Interviewer: The target is a peptidase A2 domain-containing protein from unclassified Candidatus Bathyarchaeota: MIVKAEVTLKGLRGSEKCRALVDTGAIMTVVDRSLAEAIGVTYTSRKRSLTSATGHKLVGEIAIVRELTVEDEVLDYEKVLVVEFDGEVKKALRKLDVNDSIILGVTSVELASFLPDTTTGKLRKIEAFLF

The starting binder is a nanobody: QVQLQESGGGLVQAGGSLRLSCAASGRIDSLFGMGWFRQAPGKEREFVATVFLATGSTVYADFVKGRFTLSRDNAKNMVYLQMNSLKPEDTAVYYCGATRTFFNIKRVGSMNYWGQGTQVTVSS

A model of the two together, with the target as the first chain:
Amino acid sequence: MIVKAEVTLKGLRGSEKCRALVDTGAIMTVVDRSLAEAIGVTYTSRKRSLTSATGHKLVGEIAIVRELTVEDEVLDYEKVLVVEFDGEVKKALRKLDVNDSIILGVTSVELASFLPDTTTGKLRKIEAFLF
Amino acid sequence: QVQLQESGGGLVQAGGSLRLSCAASGRIDSLFGMGWFRQAPGKEREFVATVFLATGSTVYADFVKGRFTLSRDNAKNMVYLQMNSLKPEDTAVYYCGATRTFFNIKRVGSMNYWGQGTQVTVSS
Repeated sequence: MIVKAEVTLKGLRGSEKCRALVDTGAIMTVVDRSLAEAIGVTYTSRKRSLTSATGHKLVGEIAIVRELTVEDEVLDYEKVLVVEFDGEVKKALRKLDVNDSIILGVTSVELASFLPDTTTGKLRKIEAFLF
Repeated sequence: QVQLQESGGGLVQAGGSLRLSCAASGRIDSLFGMGWFRQAPGKEREFVATVFLATGSTVYADFVKGRFTLSRDNAKNMVYLQMNSLKPEDTAVYYCGATRTFFNIKRVGSMNYWGQGTQVTVSS
């Protein structure tokens, strides 16, 4: 099953609560520029590229979200990649019944102490190793 | 776990056609992308054509130039590659690949599952 999670992004100007696609092929959480601007993020002026689902190269800017909540776990000062999602990416996300402006990446999921569970389509909380 | 099984390869003269089939089984409901890659002797495996399963959108390598068509049968969990106007340089082992990643469905490195491959030989 496709894995989905409830997230809340809180920035300098606002917040957004939504259901996000979890993508283990994305290291960083990826946020559409319009959403990033709406909540207010802090840009680092560092850039990174990725290839979209339709094969187009996207160039994004690394930014910091003041607070990213993954399910019930809060992450402060979370690094994200801000890109302009094209219409094909947004259409694909809407067909998956998720928000069309965010894709939750592996580092955010693991920092929040979750693993994706493709059997249930949900995040599963993990126990930390004591040693 | 996903298993992929290719079929349909063979020997064909230049200008001819072949249809490759890939059957997918197992936990296929977690896949975002599926399609075809090829590897000629002494070369790296390269992208040929993939479909983004959420939308049905297909992408093709530039060298295909309209000669190949990727299609699928969702009821049978099958992906097909119709190869027309085949050239000797199309000679390769063709692999079905599948990925659980939303991005980069054209990349060899993004594939989580591979079939065993089917040989396509195009004689001049």

Where do they meet?

Designer: The site includes a target helix bearing E88, V89 and A92, hydrophobic strand residues L21 and I103, and loops around D23, L50 and F85. Numbering is sequential along each chain, with no antibody scheme. Every structure here, and every gain, loss or lack of change, is computed rather than measured.

Interviewer: What happens in the opening round, with S30I, F102S and N104P?

Designer: In CDR1, S30 grazes target M1 and I2. In CDR3, F102 nestles among target residues including L21, V89, L93 and I103, while N104 hydrogen-bonds to the backbone of target T51. Together the substitutions are predicted to impair binding severely, leaving no reliable pose. Serine removes a large hydrophobic ring and proline cannot donate hydrogen bonds, but neither can be singled out.

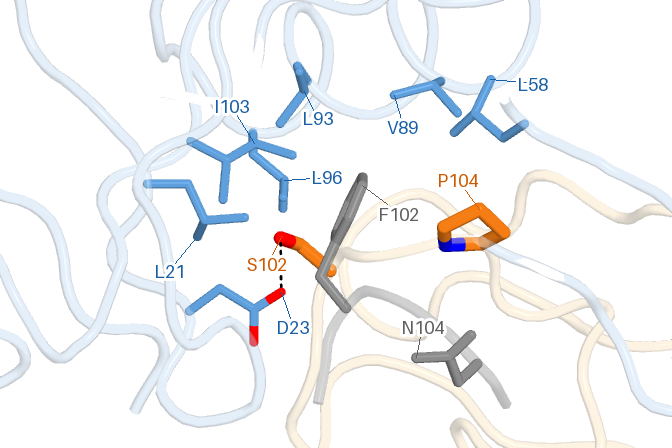
Binder F102S and N104P near target L21, D23 and I103, with old side chains gray, new ones orange and target residues blue. In every panel, a dashed line is a polar contact in that particular model; some don't hold up in repeat predictions, and the text doesn't count them.

Interviewer: And K106A?

Designer: This CDR3 lysine rests against target G55. Predicted binding hardly changes, so the starting design stays. Alanine makes no lasting contact, suggesting that the lysine contributes little in this pose.

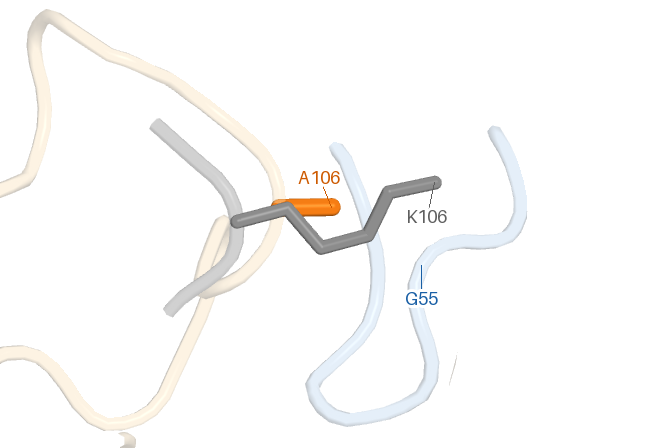
Binder K106A beside target G55.

Interviewer: What about F103L?

Designer: F103, in CDR3, touches target L50, S52 and I103. Leucine is predicted to impair binding and is dropped. It meets target V30, F85, V89 and I103 in a shifted pose, where binder R27 and D29 lose hydrogen bonds to target T118 and M1. The new packing may not repay those losses.

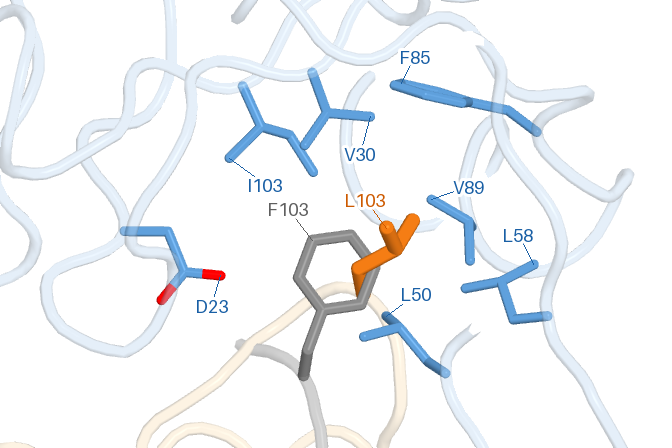
Binder F103L among target V30, L50, F85 and I103.

Interviewer: And F103Y?

Designer: This adds a hydroxyl to the same ring beside target L50 and I103. It is predicted to impair binding greatly, and no dependable pose emerges. Burying a polar group in these hydrophobic surroundings is probably costly.

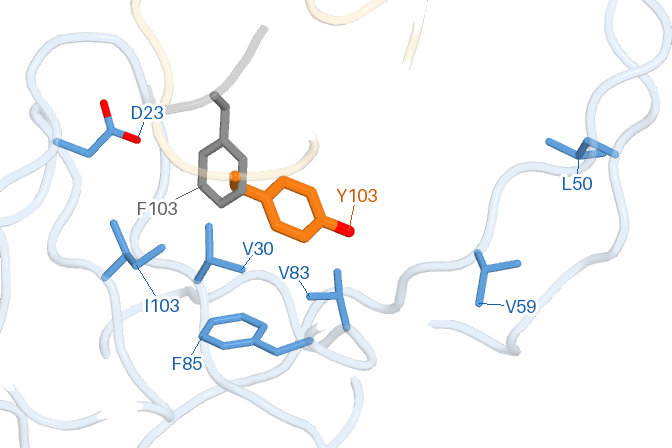
Binder F103Y among target V30, L50, V83 and I103.

Interviewer: What do F32H, T55V and F103L do together?

Designer: F32 in CDR1 lies against target I2 and L21, T55 in CDR2 against target A92, and F103 against target L50, S52 and I103. The combination is predicted to improve binding and becomes the best design so far.

H32 hydrogen-bonds to target D23, V55 reaches target A92, K95 and L96, and L103 contacts target L50, L58, F85 and I103. The pose shifts, costing binder R27 and D29 their hydrogen bonds but giving binder S57 one to target K95. Since F103L alone is unfavorable, the gain presumably needs histidine's polar pairing, valine's hydrophobic fit on the helix, or both.

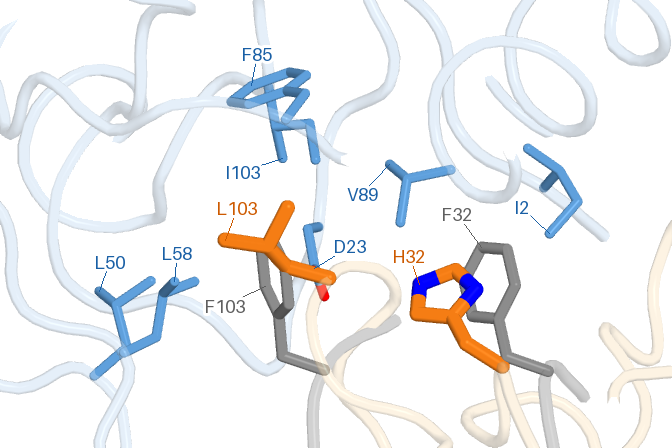
Binder F103L and F32H with target D23, L50, F85 and I103.

Interviewer: How about H32K, L103Y and S110T?

Designer: H32 and L103 hold the contacts just described, and S110 in CDR3 brushes target T51. This set is predicted to impair binding and is not kept. K32 bonds to target T24 instead of D23, Y103 packs only against target V30, and T110 has no stable partner. Tyrosine may again suit the hydrophobic patch poorly, though the effects cannot be separated.

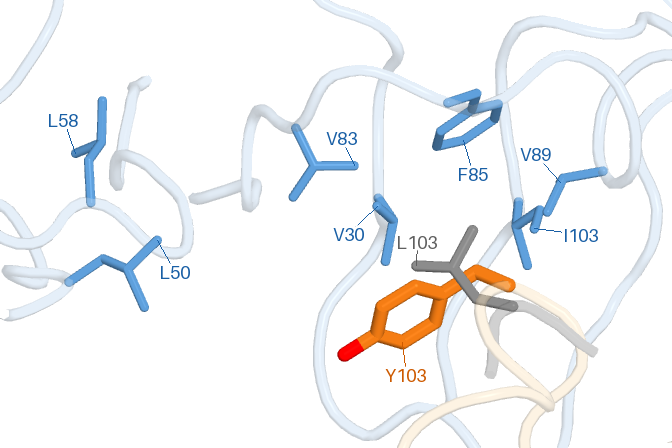
Binder L103Y among target V30, L50, F85 and I103.

Interviewer: What of F52M, V55K and V59I?

Designer: All three sit in CDR2, facing the target helix: F52 on E88, V89 and A92, V55 on A92, K95 and L96, and V59 on E88. The substitutions are predicted to impair binding sharply, with no trustworthy pose. Losing the ring could matter, as could placing a positive charge near target K95.

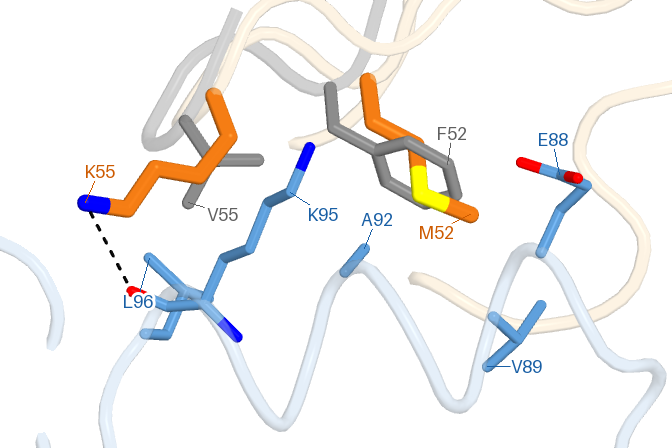
Binder F52M and V55K against target E88, A92 and K95.

Interviewer: And S57A?

Designer: S57 in CDR2 supplies that hydrogen bond to target K95. Binding is predicted to stay about level, and serine remains. Alanine only skims the lysine, so the bond seems to be worth little, perhaps because water competes for it.

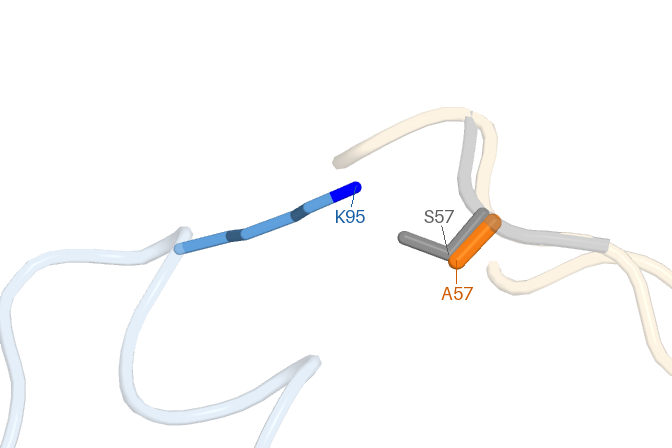
Binder S57A beside target K95.

Interviewer: What does F52Y do?

Designer: F52 covers target E88, V89 and A92. The prediction is essentially unchanged, so phenylalanine stays. Tyrosine retains only target A92, and the contacts do not explain why that costs so little.

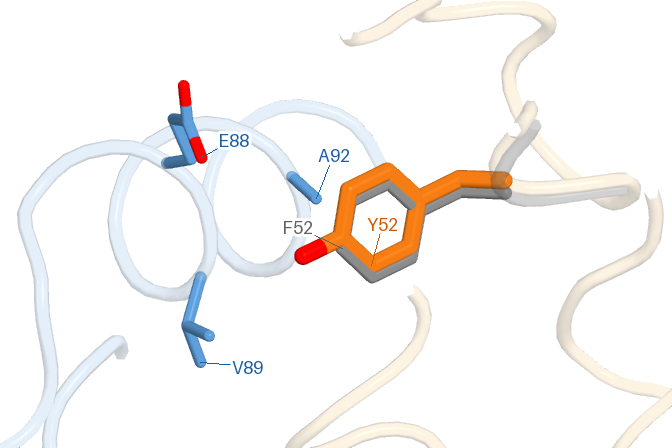
Binder F52Y against target E88, V89 and A92.

Interviewer: And the round with F52M, G109N and S110G?

Designer: F52 has those same helix contacts. In CDR3, G109 lightly touches target T51 and S52, and S110 brushes target T51. The trio is predicted to impair binding heavily and is discarded. M52 keeps target E88 and A92 but loses V89, N109 grazes target S52, and G110 has no persistent contact. The missing ring or altered CDR3 flexibility from moving a glycine could be responsible.

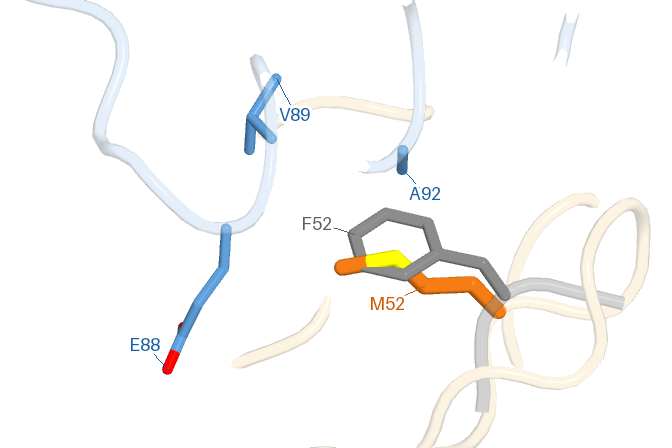
Binder F52M against target E88, V89 and A92.

Interviewer: What about V59L?

Designer: Binder V59 leans on target E88. No appreciable change in binding is predicted, and valine is retained. Leucine touches the same residue, suggesting that either aliphatic side chain serves.

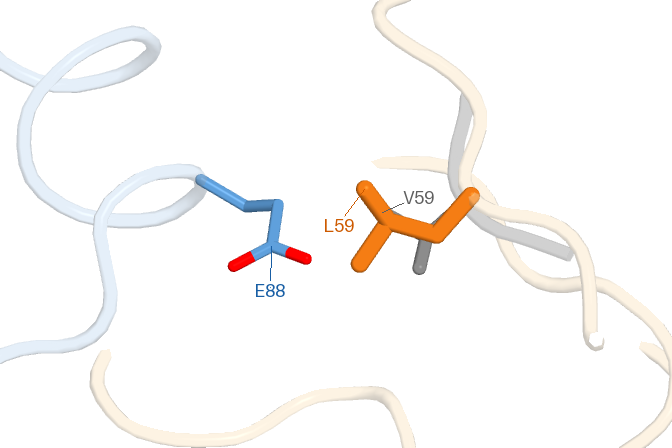
Binder V59L beside target E88.

Interviewer: And F52W?

Designer: The phenylalanine still lies across target E88, V89 and A92. Tryptophan is predicted to improve binding greatly, making this the best design so far. It touches the same residues, so the likely explanation is that its broader ring system covers them more fully.

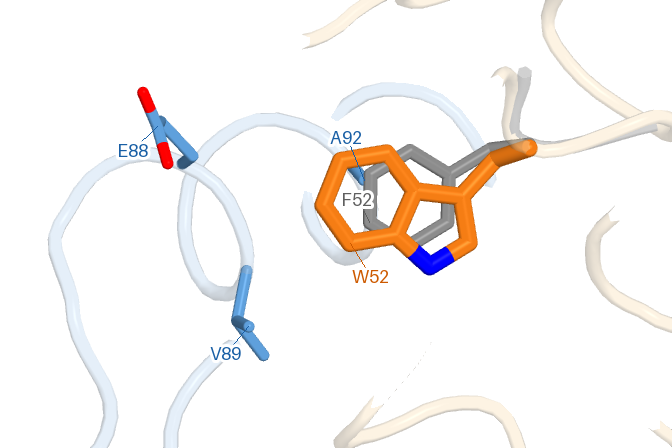
Binder F52W against target E88, V89 and A92.

Interviewer: What does K106A do on this design?

Designer: Here K106 forms salt bridges with target D86 and E88. Removing it is predicted to impair binding, so lysine stays. Alanine touches target A53 but cannot pair with the acids. That probably explains the contrast with the earlier, neutral round, when the lysine merely rests on a glycine.

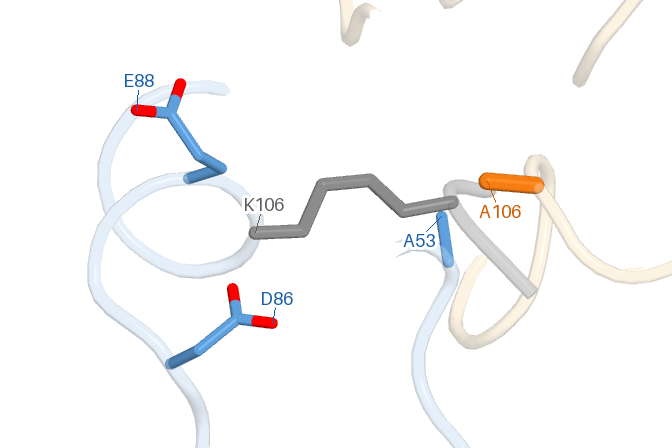
Binder K106A with target A53, D86 and E88.

Interviewer: How about L103S?

Designer: Binder L103 now sits against target F85, V89 and I103. Serine is predicted to impair binding drastically and yields no credible pose. A small polar side chain probably leaves this hydrophobic patch unfilled.

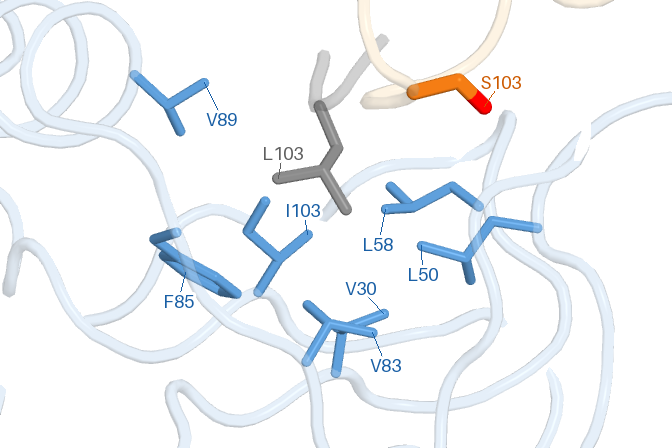
Binder L103S, laid onto the earlier design's pose, among target F85, V89 and I103.

Interviewer: And N104L?

Designer: N104, bonded to target T51 in the starting design, now only grazes target L58. The substitution is predicted to improve binding and is carried forward. Leucine settles against target L50, apparently turning an underused polar position into a hydrophobic contact.

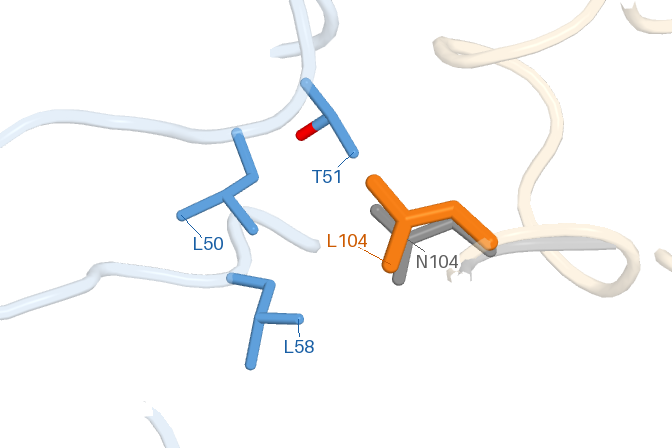
Binder N104L near target L50, T51 and L58.

Interviewer: Which design is best overall?

Designer: The one carrying F32H, F52W, T55V, F103L and N104L. Its interface is modelled with confidence, and it is predicted to bind far better than the start: QVQLQESGGGLVQAGGSLRLSCAASGRIDSLHGMGWFRQAPGKEREFVATVWLAVGSTVYADFVKGRFTLSRDNAKNMVYLQMNSLKPEDTAVYYCGATRTFLLIKRVGSMNYWGQGTQVTVSS

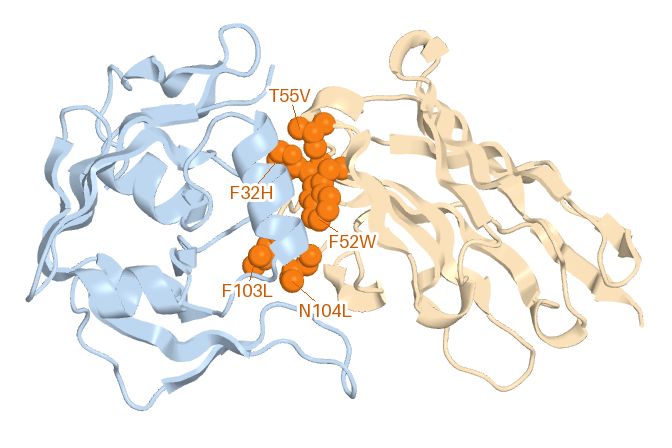
The whole final complex, with the target pale blue, the binder pale orange and side chains that differ from the start as orange spheres.

Interviewer: What does this target want from a binder?

Designer: The predictions favor broad hydrophobic coverage with a few polar partners. In CDR2, that means a large aromatic at 52, preferably tryptophan, with V55 alongside on the target helix. In CDR3, it means F102 against target L21, L93 and I103, leucine at 103 against target F85 and V89, and leucine at 104 against target L50. Leucine at 103 is favored only in company with H32 and V55.

Binder H32 pairs with target D23, and binder K106 offers a positive charge to target D86 and E88. Binder positions 57 and 59 tolerate the modest changes tried. The predictions argue against tyrosine or serine at binder 103, and against removing K106 once it has acidic partners. Less certainly, since these appear only in combinations, they disfavor losing the rings at binder 52 and 102, or placing lysine at 55 or proline at 104.